Sequence variation at the interface of a nanobody with protein ninG

The target is protein ninG: MRKVYQRKCLVCKEKFTPQNNTQIVCSPSCSLEYLKKQRSKEWKEQKKVIKQSLETKSDVLRAVQIVFNTYIRLRDKDKNCVSCDKKLIGKYDAGHFFSVGAYPNLRFNENNVFGQCVHCNRDKHGNQKEYDLRLQKILSNKEYSELLESRNKPLKLTLDEVKELIYIYKEKIKELKTKN

The starting binder is a nanobody (VHH): AVQLQASGGGFVQPGGSLRLSCAASGFFFRTYTMGWFRQAPGKEREFVSAINALGGWTYYADSVKGRFTISRDNSKNTVYLQMNSLRAEDTATYYCAANDQVLQTVLGEEEYAYWGQGTQVTVSS

The predicted pose of the binder on its target:
């Protein structure tokens, strides 16, 4: 025996007859709105948790670097080492072309950081000559020129803005993992 | 579907002002760099201005620096271009565009994934 069952849509609040036990919204349009709201809610919650756990700009920069490097390694999965052009197998680094020490303004510049094998990054101290040659092939002429010009552009971020980068790169990682 | 809807164009005399708006939907606006480009008849589309996802870094072409101001409102998924001291050479169709890089200067149009339909700006006496 099956009784007529109506459920309240979580988005529009109108009653509807679900087609299965897992249907919580009445239509495809409400489904899209529900997913948008859940993503926004997750974003707000992540920001709150991270904000409460971080106290200094140095702590925040370290946390951003970890997430940023994770994003770079994921972005460059299935690509070759930026400097030696050998396939990235197993563990590899997010290698900076312009170093963080010399150019802290470029530390989170996505055109300055690529997947790099451990040998090139560590044993060859970044393998800078080959990195430069290959980077000119990877980046457009305009992107490469802009990267060089950016060396002299100041980067002033407030503590809150640096914290925001954590949330941004976590979201970018999520998008790469779910991209179809 | 991704949509970028530019508006606010029109006719204005030299020395006048206009404010362009670009409303975005269909993607997570908060993580995108937004840019403005323009194209006059018979010319290549050129970079005008960009603002990073954080809103703290703005970039301007030399021809508009000091006269145009880019801003964004992440709560409204909207980027703005305030254009002051307009000149005849500013006459063009203005396009907004979106790129998923966060902190970089993004000057090349080929780097932008999403484009608006454009809004006409005409500066004439």
């Amino acid at each position: 025996m099956r009784k007529v069952y109506q459920r309240k849509c979580l988005v529009c609040k109108e009653k509807f007859t679900p087609q299965n036990n897992t249907q919580i919204v009445c239509s495809p349009s409400c489904s899209l709105e529900y997913l948008k709201k859940q993503r926004s809610k997750e974003w707000k919650e992540q920001k709150k948790v991270i904000k409460q756990s971080l106290e200094t700009k140095s702590d925040v920069l370290r946390a951003v670097q970890i997430v940023f490097n994770t994003y770079i390694r994921l972005r460059d999965k299935d690509k070759n080492c930026v400097s030696c052009d050998k396939k990235l197998i197993g563990k590899y680094d997010a290698g900076h072309f312009f170093s963080v020490g010399a150019y802290p303004n470029l530390r989170f510049n996505e055109n300055n950081v690529f997947g790099q094998c451990v040998h090139c990054n560590r044993d060859k101290h970044g393998n800078q000559k080959e990195y430069d040659l290959r980077l000119q092939k990877i980046l457009s002429n305009k992107e490469y020129s802009e990267l060089l010009e950016s060396r002299n552009k100041p980067l002033k971020l407030t503590l809150d803005e640096v914290k925001e980068l954590i949330y941004i790169y976590k979201e970018k990682i999520k998008e790469l993992k779910t991209k179809n | 579907a991704v949509q970028l809807q530019a508006s606010g164009g029109g006719f204005v005399q030299p020395g006048g002002s206009l404010r362009l708006s670009c409303a975005a939907s269909g993607f997570f606006f908060r993580t995108y760099t937004m840019g403005w480009f323009r194209q006059a008849p018979g010319k290549e589309r050129e970079f005008v201005s960009a603002i990073n996802a954080l809103g703290g870094w703005t970039y301007y072409a030399d021809s508009v620096k000091g006269r145009f101001t880019i801003s964004r409102d992440n709560s409204k998924n909207t980027v703005y271009l305030q254009m002051n001291s307009l000149r005849a050479e500013d006459t063009a169709t203005y396009y907004c565009a979106a790129n998923d890089q966060v902190l970089q200067t993004v000057l090349g149009e080929e780097e932008y994934a999403y484009w608006g339909q454009g809004t006409q700006v005409t500066v004439s006496s």

The site combines a helical surface, where target L165, I168 and Y169 lie among the charged E164, E171 and K172, with loop residues such as F108. All three of the binder's complementarity-determining regions (CDRs) contact the target. Residues are numbered sequentially along each chain, without an antibody numbering scheme. All structures and binding changes described here are computational predictions, not experimental observations. Each candidate is built on the current lead, initially the starting binder, and compared with it.

The first candidate carries A53W in CDR2, where the alanine has no steady contact with the target. The modelled complex appears far less stable than that of the current lead. No reliable binding pose emerges, perhaps because there is too little room here for an indole ring.

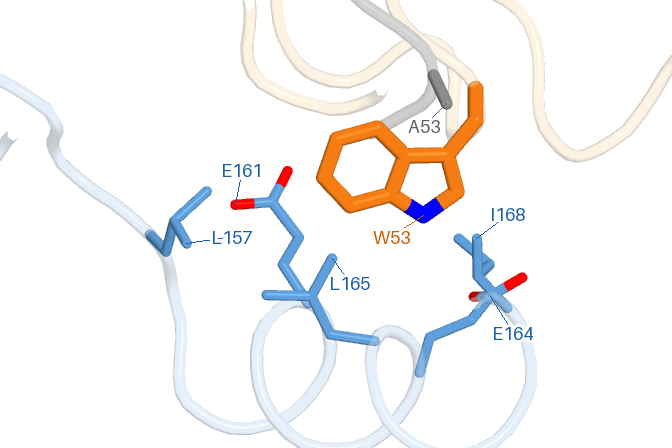
Binder mutation A53W, with the old side chain in gray, the new one in orange, and target L157, E161, E164, L165 and I168 in blue. The close-ups each come from a single predicted structure, whose polar contacts are dashed; some don't hold up in repeat predictions, and the text doesn't count them.

In CDR1, R30S replaces an arginine that lies against target W43 and forms a salt bridge with E164. Once it is in the sequence, predicted affinity is lower. The binder's placement becomes uncertain, and serine plausibly lacks the reach and charge to stand in for arginine.

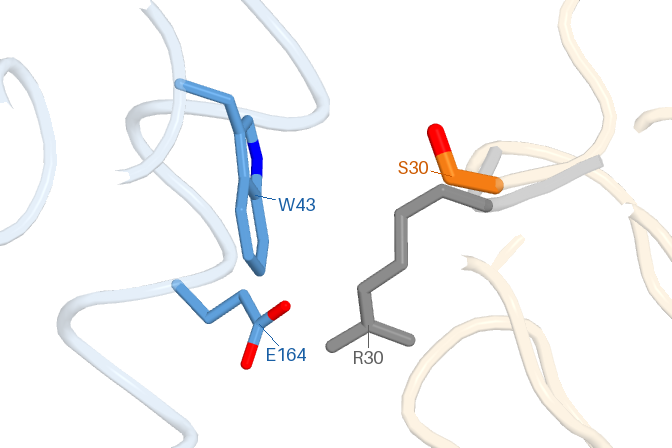
Binder mutation R30S with target W43 and E164.

T105G removes a CDR3 side chain that only grazes target S150. The model expects binding to hold, and the lead is unchanged. The glycine just brushes target E146, suggesting that the threonine contributes little.

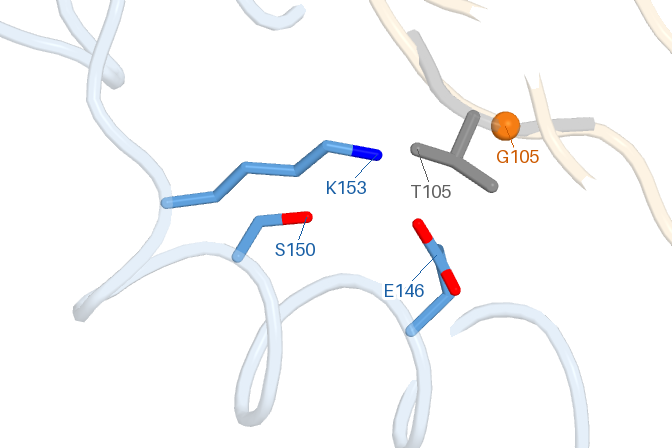
Binder mutation T105G with target E146, S150 and K153.

The next candidate pairs V102L with T105R in CDR3. The valine rests against target I168, Y169 and K172, while the threonine skims S150. Judged against the current lead, the pair confers greatly diminished predicted binding. The model finds no dependable pose, and the effects of the two mutations cannot be separated.

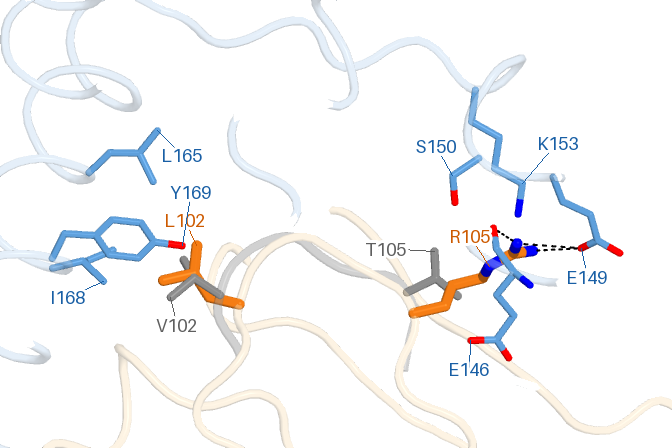
Binder mutations V102L and T105R with target E146, S150, I168, Y169 and their neighbours.

V102W changes that same valine alone, at its contact with target I168, Y169 and K172. Predicted binding goes down, again without a well-defined pose. Both candidates that enlarge this residue fare poorly, which suggests a space suited to a compact side chain.

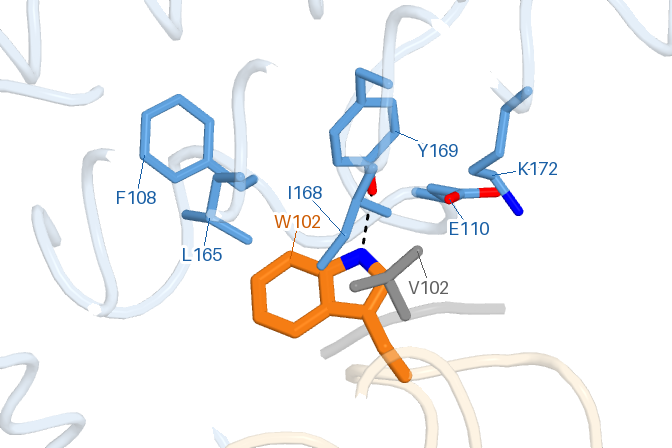
Binder mutation V102W with target F108, E110, L165, I168, Y169 and K172.

V106S alters a CDR3 valine in marginal contact with target E146. In this binder, the mutation boosts predicted binding, and the candidate becomes the current lead. The serine also touches E146 only lightly, but the backbone of binder L107 gains a hydrogen bond to it. A small polar neighbour may let the carboxylate approach the loop more readily.

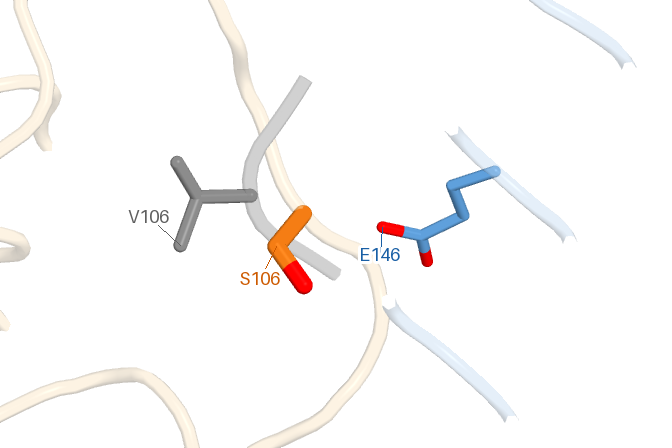
Binder mutation V106S with target E146.

Further along CDR3, G108R replaces a glycine that grazes target K142 and E146. The modelled complex appears less stable than that of the current lead. Binder W57 gains contact with target L157, and binder E110 with target K142, but the arginine presses against the likewise positive K142 and the L107 hydrogen bond disappears. Repulsion and the lost bond probably outweigh the added packing.

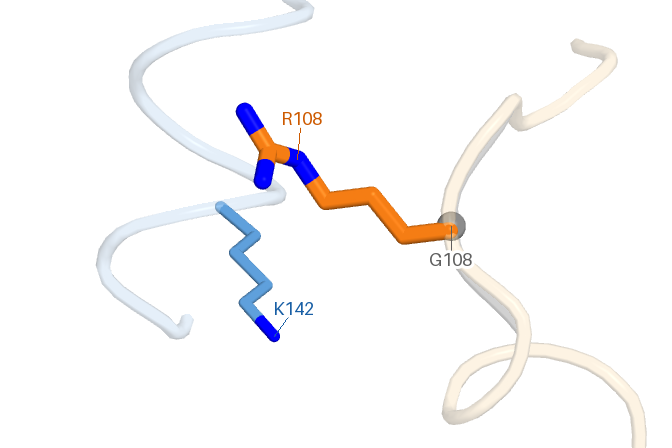
Binder mutation G108R with target K142, the old binder superimposed on the new pose.

Y32R changes a CDR1 tyrosine that has no consistent target contact. With it in the sequence, computed affinity is about the same, and the mutation is not retained. The arginine forms a salt bridge with target E175, against which binder F28 now also rests. The cost of taking water away from the charges may cancel the benefit.

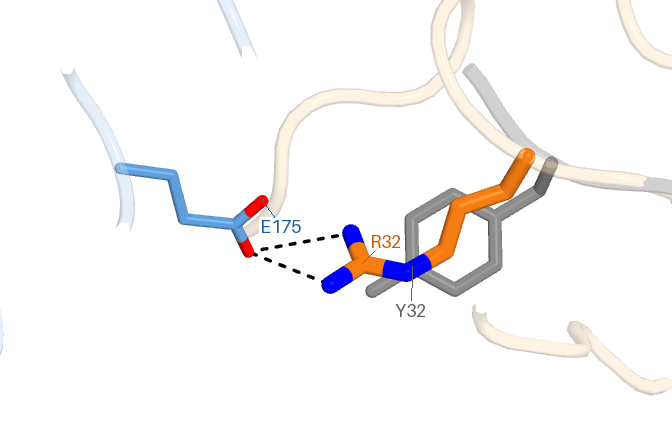
Binder mutation Y32R with target E175.

In CDR2, L54Q replaces a leucine seated against target E164, L165 and I168. The model expects binding to fall sharply and cannot place the binder with confidence. A polar amide is probably a poor match for this largely hydrophobic patch of helix.

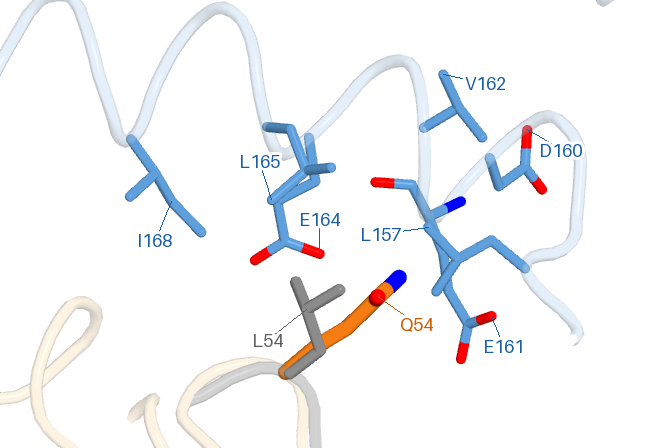
Binder mutation L54Q, superimposed on the earlier pose, with target E161, E164, L165, I168 and their neighbours.

Another candidate combines W57D in CDR2 with G108A in CDR3. The tryptophan lies against target L155, and the glycine brushes K142 and E146. Relative to the current lead, the pair confers improved predicted binding, so both join V106S in the new lead. The aspartate scarcely reaches L155, while the alanine settles against K142. A methyl group may supply packing without arginine's repulsion, although neither mutation can be credited alone.

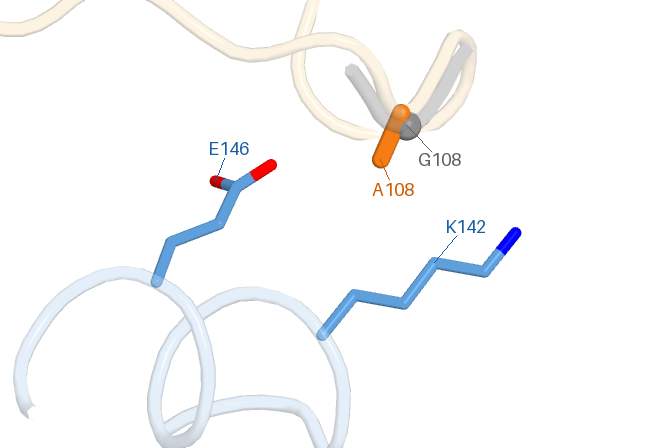
Binder mutation G108A with target K142 and E146.

D100G and Q101N together change CDR3 residues that, in the current lead, form a salt bridge with target K172 and a hydrogen bond with N111, respectively. Predicted binding stays put, and neither is kept. The glycine backbone hydrogen-bonds to K172, while the asparagine only skims target E110, N111 and K172. The backbone bond may partly offset the lost side-chain interactions.

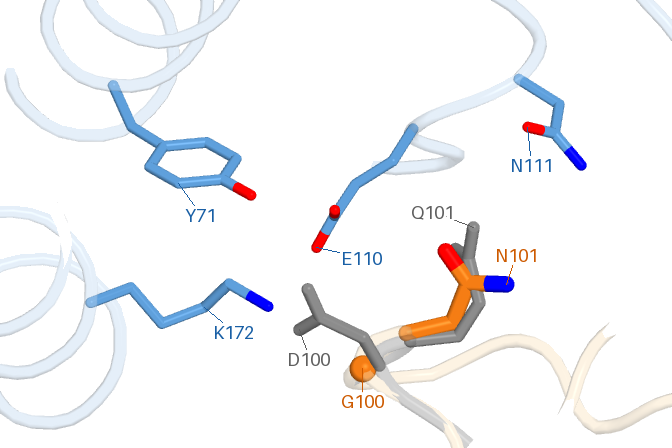
Binder mutations D100G and Q101N with target Y71, E110, N111 and K172.

R30S is next combined with A108T. In the current lead the arginine rests on target Y167 and the alanine on K142. The combination greatly reduces predicted binding. The serine makes only glancing contact with target I168, whereas the threonine stays against K142. The earlier R30S result points to the loss of arginine, but a cost from threonine cannot be excluded.

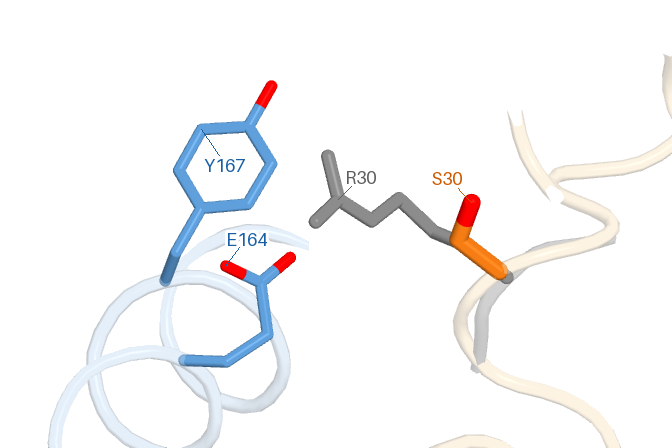
Binder mutation R30S with target E164 and Y167.

R30L substitutes leucine for the same arginine beside target Y167. The modelled complex appears far less stable than that of the current lead, and its geometry is unresolved. Hydrophobic bulk alone seems unable to replace arginine's length and charge.

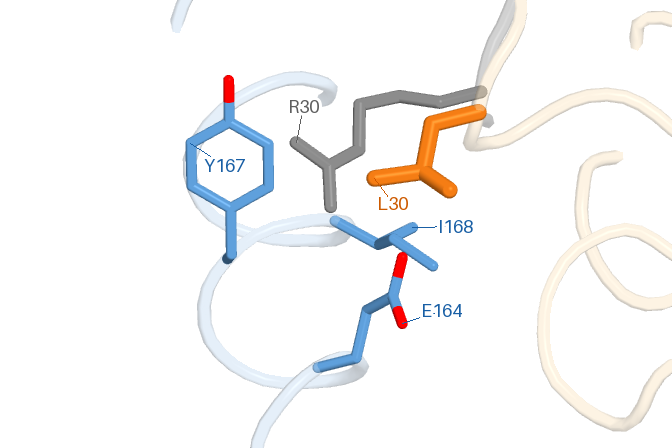
Binder mutation R30L, superimposed on the earlier pose, with target E164, Y167 and I168.

In CDR3, E110S shortens a glutamate that only just reaches target K142. With serine in place, predicted affinity is essentially unchanged, and the lead stands. The serine has no steady target contact, implying that this position contributes little in the current lead.

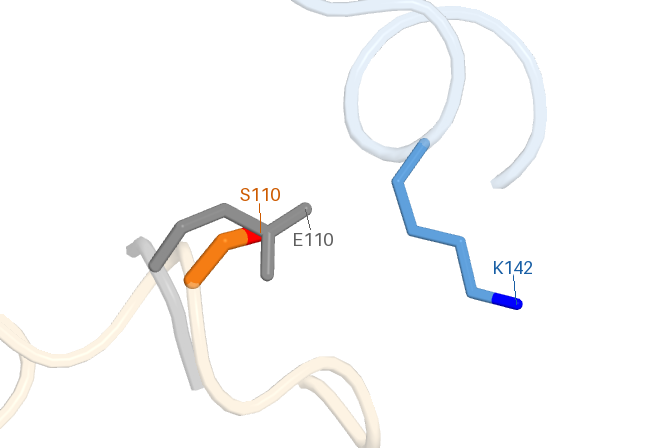
Binder mutation E110S with target K142.

G56N adds a side chain to a CDR2 glycine in light contact with target E161. The model expects binding to rise, and this candidate becomes the current lead. The asparagine lies against E161 and hydrogen-bonds to it, while binder D57 gains a salt bridge with target K153. The amide probably helps by extending a hydrogen-bond donor to the carboxylate.

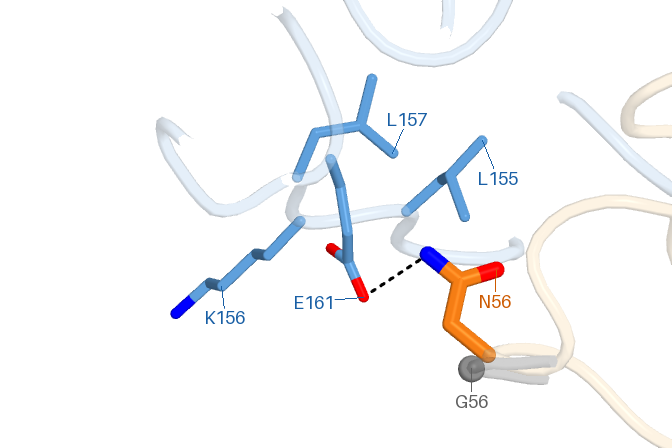
Binder mutation G56N with target L155, K156, L157 and E161.

E111S replaces a CDR3 glutamate that sits against target E143, which is also negatively charged. Judged against the current lead, it confers greatly improved predicted binding and is retained. The serine hydrogen-bonds to E143, apparently turning repulsion into attraction. Hydrogen bonds also appear from the backbones of binder D100 and V102 to target K172 and E110, respectively, and from binder E110 to target S140, although the D57 salt bridge is lost. Relieving the repulsion may let CDR3 settle more closely.

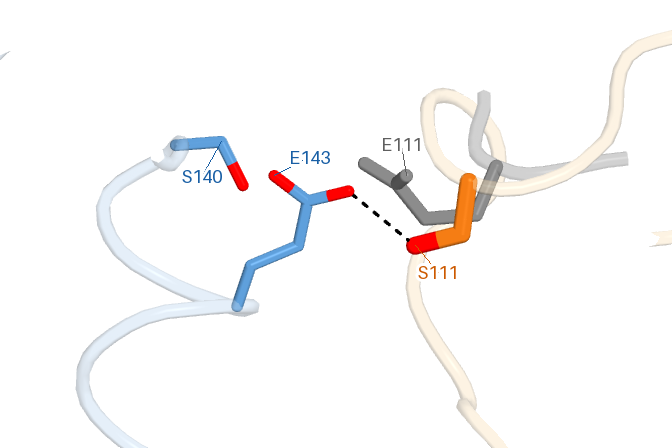
Binder mutation E111S with target S140 and E143.

The highest-ranked design carries G56N, W57D, V106S, G108A and E111S. Its interface is confidently modelled, and it is predicted to bind far better than the starting binder. Its sequence is: AVQLQASGGGFVQPGGSLRLSCAASGFFFRTYTMGWFRQAPGKEREFVSAINALGNDTYYADSVKGRFTISRDNSKNTVYLQMNSLRAEDTATYYCAANDQVLQTSLAEESYAYWGQGTQVTVSS

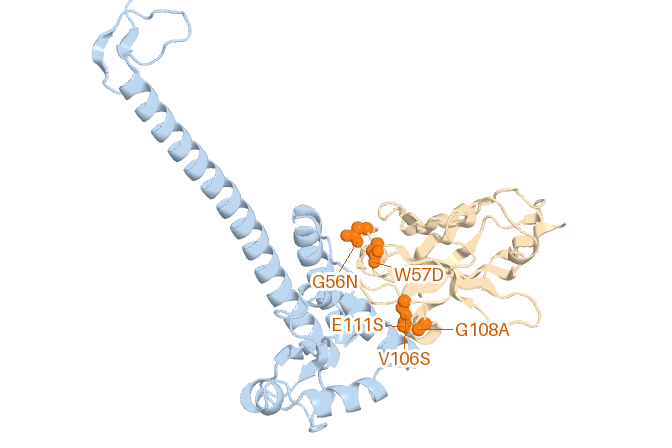
The final complex, with the target in pale blue, the binder in pale orange, and side chains that differ from the start as orange spheres.

Taken together, the predictions favor a close-fitting hydrophobic centre, with binder L54, V102 and L103 covering target F108, L165, I168 and Y169, supported by F28 and T31 in CDR1. They also favor keeping arginine at binder position 30, although its contacts vary between models and do not fully explain the preference.

Around this centre, the predictions favor neutral hydrogen-bond donors opposite the target's glutamates: binder N56 at E161, S106 and the L107 backbone at E146, and S111 at E143. Binder D100, Q101, Q104 and E110 add polar contacts with target K172, N111, N109 and S140, respectively, though earlier leads tolerate changes at 100, 101 and 110. A small neutral residue at binder position 108 appears to suit target K142. The features to avoid are like charges at binder positions 108 and 111, bulky side chains at 53 and 102, and a polar replacement for the leucine at 54.